User: What does the starting design look like, and how does it sit on its target, the immunity protein Imm1 from Pseudonocardiaceae?

Target: MVELEAWYDEEQDEAVTVRTSAELDAVLDAVIAWDGRIVVHLKPARPADTNTRRKTLDVGVHGNTGQGALVYTSPDGRWFSRATSGSDANADGRILYYYMNSDTEYPADSEIPLDVVRRAAHEYLTTGGQRPTAATWQTPPAWYPTAG

Starting binder: RRLEKGSPEMRKFIRFVARVIVFKILFYGPKNIDAAIDKYLEDYKLDAEEQAEVRALVYEFLAQ

A model of the two together, with the target as the first chain:
């Protein structure tokens, strides 16, 4: 049984354990109801090794617009979701998503429909931490601190 | 707002700050971990002993 830790509420003392898609949806729905662009940080609860432990999915949600954004991180790299029909005018744009009230910078063209975000999060759960194929991915933009 | 030094609430806050800093380290991938911790600690009103506790927890969490 695949098991995740979910971190998203600044009042948490312990991770919220997620074992099923229904439990994952309960977390996502709770955060979607909040105001703002909020990050749910997902990671394996019982990783088999260090590489698996370092495979995380950040699930950004913005319920007011029906959009969100994703960041997949692993030992091999970091990827942001990519809008499939975005505007070229947003290539240098940035948007803030908040983890525990702490801002993080996302490419403006990383925002995708919430139903895609949800499917990707479910896939991350069911595959035990693999990068979801439900989303299209991009490498970090040039302004990102470690791009280059 | 100021928490009582050494209280259960302050211990929870120290762990919370460590988790946020670990998240930002993983999110941004800084080359110099100590410098990143110093930078991220600027967002919080902690004394030197509390900052040292956060730093120790950050390294503990990163090693897990």
């Amino acid at each position: 049984m695949v098991e995740l830790e979910a971190w998203y509420d600044e009042e948490q003392d312990e991770a919220v354990t997620v074992r099923t898609s229904a439990e994952l949806d309960a977390v996502l729905d709770a955060v979607i109801a909040w105001d703002g662009r909020i990050v749910v940080h997902l990671k394996p609860a019982r990783p088999a090794d260090t590489n698996t432990r370092r495979k995380t999915l950040d699930v950004g949600v913005h319920g007011n617009t029906g959009q969100g954004a994703l960041v997949y991180t692993s030992p091999d790299g970091r990827w942001f979701s990519r809008a499939t029909s975005g505007s070229d005018a947003n290539a240098d744009g940035r948007i803030l998503y908040y983890y525990m009230n702490s801002d993080t910078e996302y490419p403006a063209d990383s925002e995708i429909p919430l139903d895609v975000v949800r499917r990707a999060a479910h896939e991350y759960l069911t595959t035990g931490g693999q990068r979801p194929t439900a989303a299209t991915w991009q490498t970090p933009p040039a302004w990102y601190p470690t791009a280059g | 707002r100021r928490l009582e030094k050494g209280s259960p609430e302050m211990r929870k806050f120290i762990r919370f700050v460590a988790r946020v800093i670990v998240f930002k380290i993983l999110f941004y991938g800084p080359k110099n971990i100590d410098a990143a911790i110093d930078k991220y600690l600027e967002d919080y009103k902690l004394d030197a002993e509390e900052q040292a506790e956060v730093r120790a927890l950050v390294y503990e969490f990163l090693a897990q």

Expert: It is a helical minibinder of 64 residues that lays its first helix across the target's strands and loops. Binder Phe23 rests on target Val39, His41, Asp58 and Tyr99, while binder Phe27 and Tyr28 pack around target Thr104 and Tyr144. Earlier in the helix, Arg19 lies against target Trp7, and Phe16 and Val20 against target Met100.

Nothing here is measured in a lab: the structures and the effect of every edit are computational predictions. Each step edits the best design so far and is compared with it, and only improvements are kept.

User: What does A56R do?

Expert: Predicted binding stays about level. This position in the binder's third helix has no stable contact with the target as either alanine or arginine.

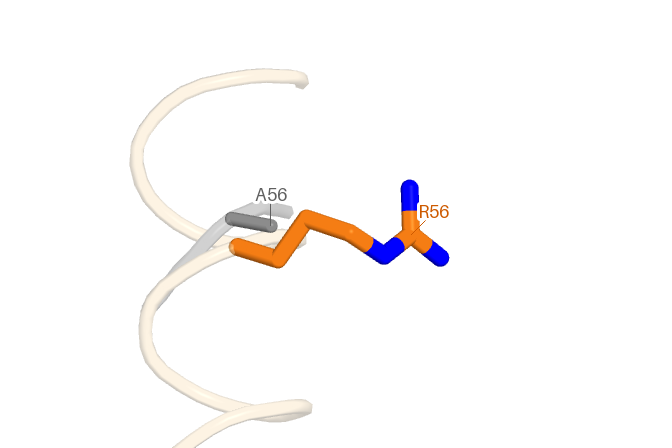
A56R, with no target residue near enough to draw; close-ups show old side chains in gray, new ones in orange and target residues in blue. The close-ups each come from a single predicted structure, whose polar contacts are dashed; a bond that most other predictions lack is treated as absent in the text.

User: And V20A?

Expert: It is predicted to impair binding severely. Valine packs against target Met100, and with alanine the binder has no reliable placement. The lost methyl groups may be needed to seat the helix.

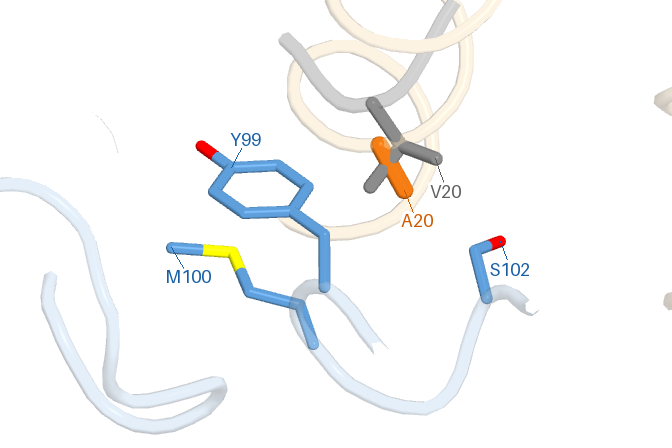
V20A beside target Tyr99, Met100 and Ser102.

User: What about F16Y, K45E and F61Y together?

Expert: They are predicted to improve binding, and all are kept. Tyr16 retains phenylalanine's packing on target Glu10 and Met100, and its hydroxyl allows a hydrogen bond to the Met100 backbone. Binder positions 45 and 61 make no lasting contact before or after, so Tyr16 is the likeliest contributor, though it is not isolated. Nearby, binder Arg15 replaces Lys12 in a salt bridge with target Asp13, and Val20 eases away from Met100.

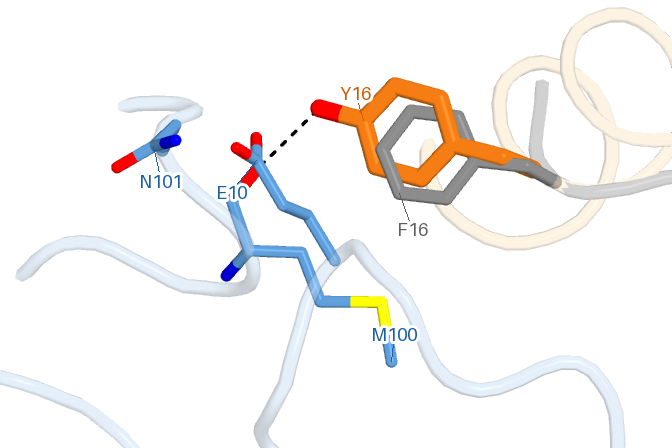
F16Y with target Glu10, Met100 and Asn101.

User: How does I25F fare?

Expert: Binding is predicted to be much the same. Isoleucine only grazes target Arg78, and the larger ring finds no steady partner.

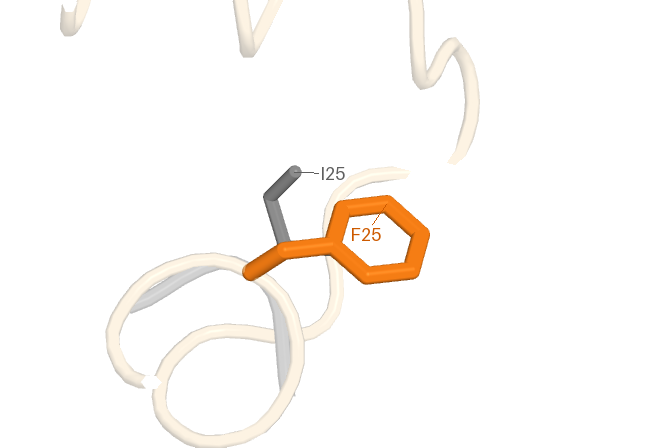
I25F, with no target residue close enough to show.

User: What happens with V20E, L26F and F27Y?

Expert: This step is predicted to impair binding greatly, leaving no dependable bound arrangement. Beforehand, Val20 brushes target Tyr99, Met100 and Ser102, the backbones of Leu26 and Phe27 bond to target Arg78, and the Phe27 ring packs among target Val71, Phe80, Thr104, Tyr106 and Tyr144. A poorly solvated charge or hydroxyl could be costly, as could extra bulk, but the causes cannot be separated.

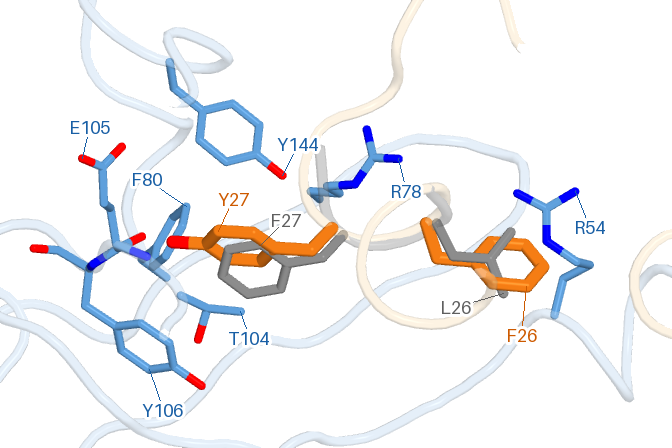
F27Y and L26F, overlaid on the earlier design's pose, near target Arg78, Phe80, Thr104 and Tyr144.

User: And R19I?

Expert: The edit is predicted to impair binding. Arginine lies on target Trp7, hydrogen-bonds to the Gln12 backbone and forms a salt bridge with Asp13. Isoleucine trades all that for packing on target Met100, which suggests that reach and positive charge matter here.

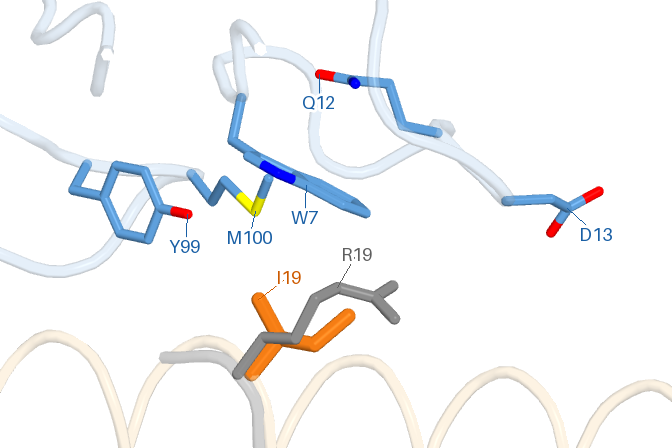
R19I among target Trp7, Gln12, Asp13 and Met100.

User: What comes of L26I with F27L?

Expert: The pair is predicted to improve binding and joins the best design so far. Ile26, branched close to its backbone, adds packing on target Thr73. Leu27 gives up the ring's contacts with target Phe80 and Tyr106 and the backbone bond to Tyr144, but still packs on Val71, Thr104 and Tyr144. Both residues keep their backbone bonds to target Arg78, while binder Lys24 loses its bond to the Asp103 backbone. The two may simply fit better together.

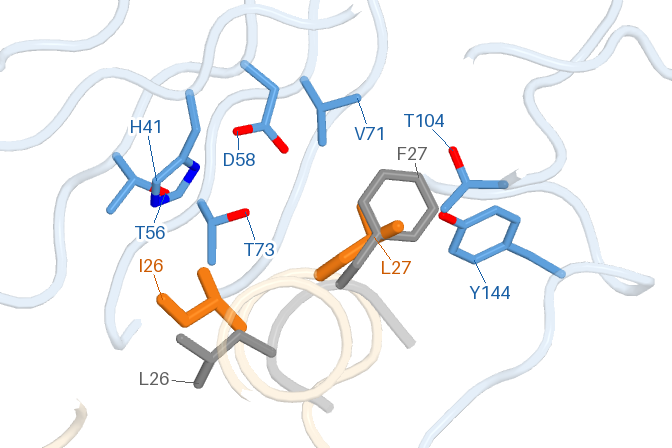
F27L and L26I with target Val71, Thr73, Thr104 and Tyr144.

User: Then V20F with Y28L?

Expert: Together they are predicted to impair binding sharply. Leu28 packs on target Tyr144 and Pro145 as tyrosine does, while Phe20 presses on target Ser102, which valine only brushes. The ring may be too bulky there, though the contacts do not settle it.

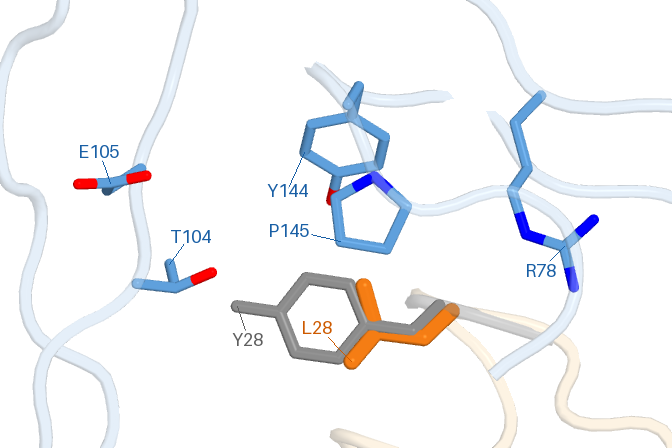
Y28L near target Thr104, Tyr144 and Pro145.

User: What about R19E, F23Y and A63V?

Expert: They are predicted to impair binding by a wide margin. Glu19 loses arginine's packing on target Trp7 and brings negative charge toward an acidic loop. Tyr23 gains a hydrogen bond to target Asp58 but loses Val39. Val63 lacks alanine's faint contact with target Arg53, and binder Leu62 loses its backbone bond to that residue. Given R19I, the charge reversal is a plausible culprit, but not an isolated one.

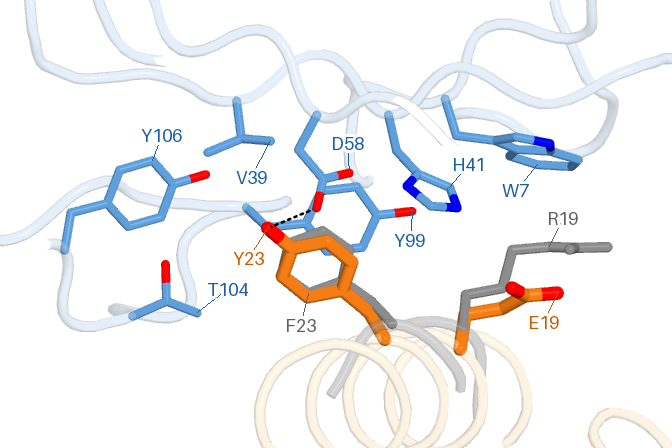
F23Y and R19E with target Trp7, Val39, His41, Asp58 and Tyr99.

User: And R19W by itself?

Expert: It is predicted to impair binding heavily. Tryptophan keeps the contact with target Trp7 and adds Gln12, Asp13 and Met100, so touching more of the target is not enough. A rigid, neutral ring probably suits this acidic neighbourhood less than a flexible cation does.

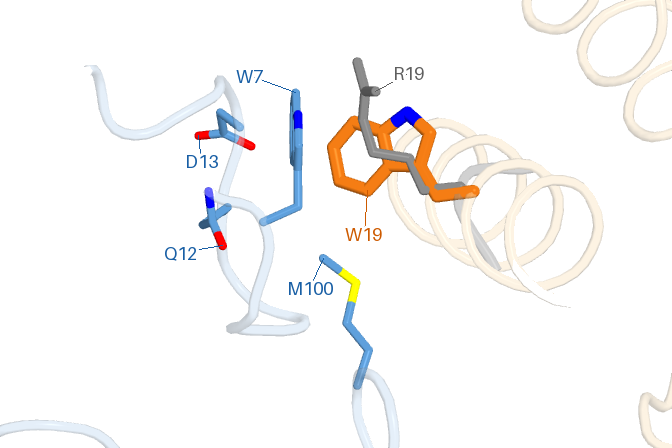
R19W against target Trp7, Gln12, Asp13 and Met100.

User: How do V20M and I26L turn out?

Expert: This pair is predicted to impair binding. Met20 packs on target Tyr99 and Ser102, while Leu26 keeps the bond to target Arg78 but loses Thr73. Binder Lys24 also loses its bond to Ser102, and Leu27 its packing on Thr104. Either edit could be unsettling the helix.

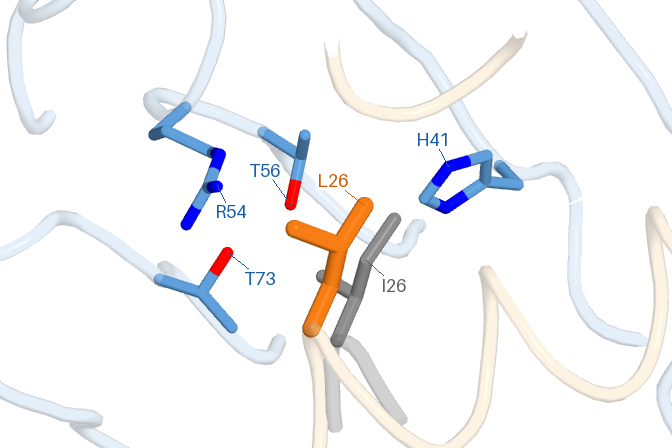
I26L beside target His41, Thr56 and Thr73.

User: What of K12Q, R19A and Y28F?

Expert: They are predicted to impair binding drastically, and no trustworthy pose emerges. The edits remove the charge that pairs Lys12 with target Glu11, the arginine lying on target Trp7, and the hydroxyl of the ring on target Tyr144 and Pro145. Losing two cations near the acidic loop is a reasonable suspect.

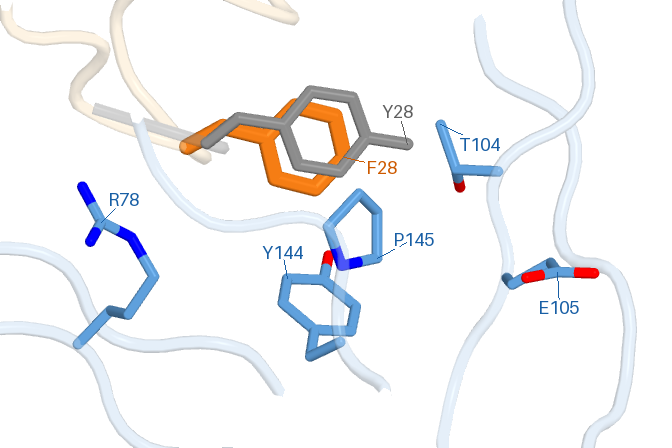
Y28F, superimposed on the earlier design's pose, near target Thr104, Tyr144 and Pro145.

User: And V20A, F23V and K31Q?

Expert: The combination is predicted to impair binding strongly. Val23 still meets target His41 and Tyr99 but no longer reaches Val39, Asp58 or Thr104. Ala20 only skims the target, and Gln31 loses lysine's light touch on target Ala147 and Gly148. Since V20A alone is very costly in an earlier step, the smaller residue at 23 need not be the cause.

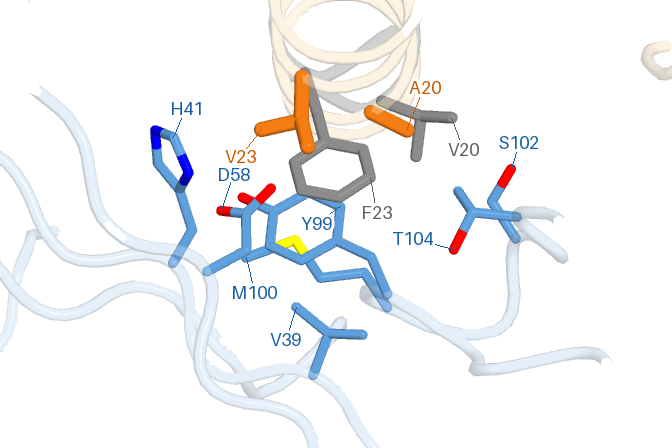
F23V and V20A with target Val39, His41, Tyr99 and Ser102.

User: What do F23M and L27M do?

Expert: They leave predicted binding roughly unchanged. Met23 keeps only target His41 and Tyr99, while Met27 loses Val71 but reaches Phe80 and Tyr106 and adds a backbone bond to Tyr144. Gains and losses may cancel, and flexible nonpolar chains seem tolerated here.

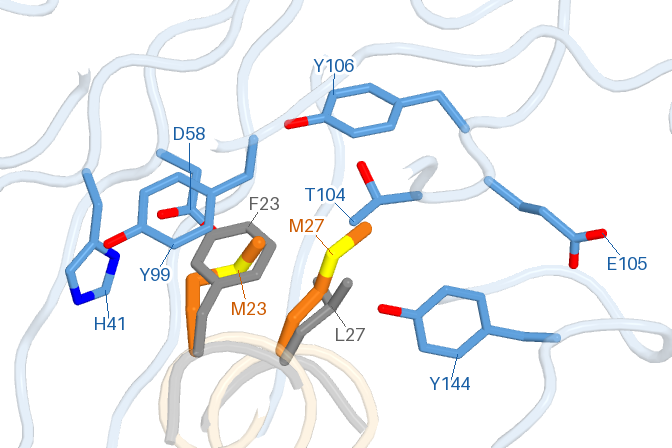
L27M and F23M with target His41, Tyr99, Tyr106 and Tyr144.

User: And Q64M?

Expert: No real change in binding is predicted. Either side chain at the binder's tip only grazes target Lys43 and Arg53.

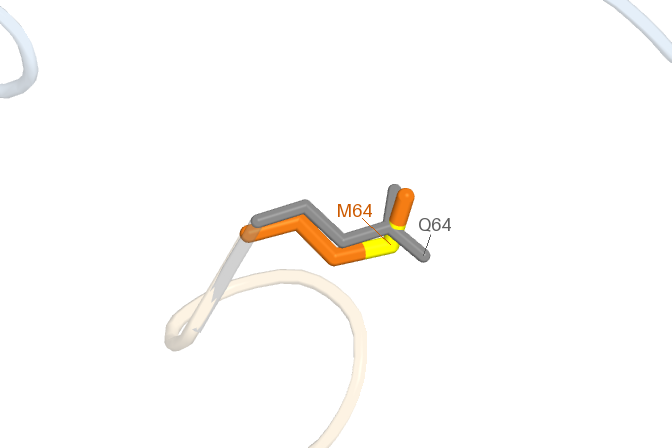
Q64M, with no target residue within drawing range.

User: What about Y16R, Y28L and L62H?

Expert: Predicted binding holds about steady. Arg16 gives up target Met100 but bonds to the Glu10 backbone and forms a salt bridge with Glu11. Leu28 keeps the packing on target Tyr144 and Pro145, and His62 keeps the backbone bond to target Arg53. With Y28L tolerated here, V20F looks the likelier problem in their earlier pairing.

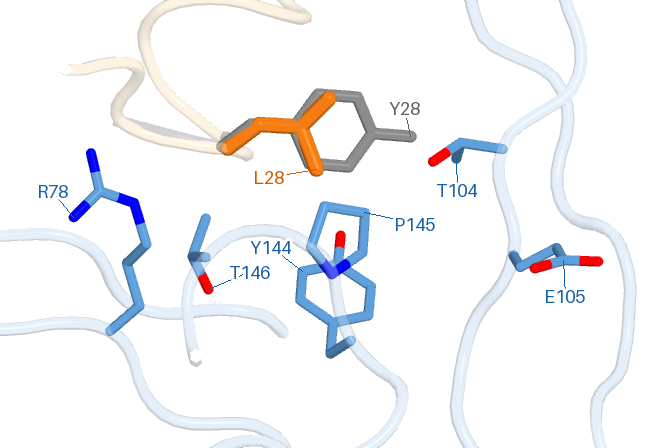
Y28L alongside target Tyr144, Pro145 and Thr146.

User: How does Y40L fare?

Expert: It is predicted to improve binding and is carried forward. Neither side chain at this position in the binder's second helix holds a contact with the target. However, binder Lys24 regains its bond to the target's Asp103 backbone, and Tyr28 gains one to Thr104. The effect is presumably indirect, perhaps through how the binder's helices pack.

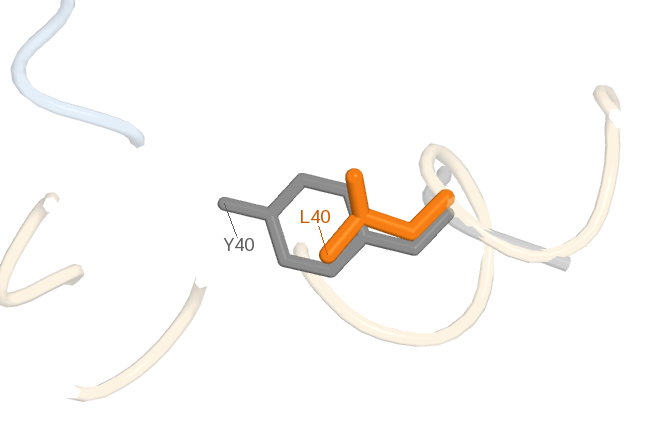
Y40L, with no target residue near enough to appear.

User: And A63E?

Expert: Binding is predicted to stay about where it is. Glutamate turns a faint contact with target Arg53 into a salt bridge, but such a pair at the edge of an interface may gain little over contact with water.

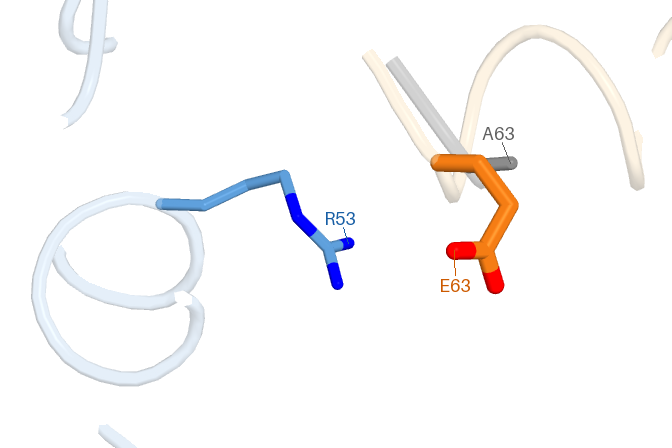
A63E with target Arg53.

User: Which design comes out best overall?

Expert: The one carrying F16Y, L26I, F27L, Y40L, K45E and F61Y. It is predicted to bind far better than the start, with a confidently modelled interface.

Final binder: RRLEKGSPEMRKFIRYVARVIVFKIILYGPKNIDAAIDKLLEDYELDAEEQAEVRALVYEYLAQ

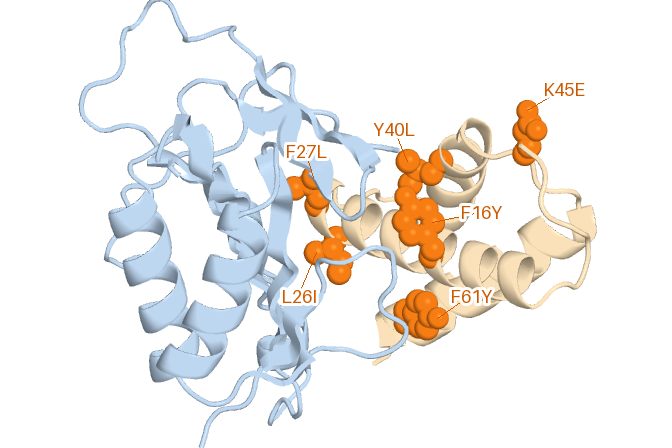
The final complex, with the target in pale blue, the binder in pale orange and side chains that differ from the start as orange spheres.

User: So what does this target want from a binder?

Expert: The predictions favor one helix with a polar end and a closely fitted nonpolar stretch. Facing the target's Glu10 to Asp13 loop, they favor positive binder residues: Lys12, Arg15 and above all Arg19, which lies on target Trp7. Position 16 suits a tyrosine bonding to the Met100 backbone, though arginine appears tolerated.

Further along, they favor valine at 20, a sizeable nonpolar residue at 23 against target His41 and Tyr99, and Lys24 bonding to target Ser102 and Asp103. Ile26 and Leu27 cover target Thr73 and Val71 while their backbones hold Arg78, and Tyr28 packs on target Tyr144 and Pro145. Behind the interface, leucine is preferred to tyrosine at 40.

The predictions argue against replacing Arg19 or Val20, since every variant that does so fares worse, and they offer little reward for new side chains at the binder's C-terminal tip.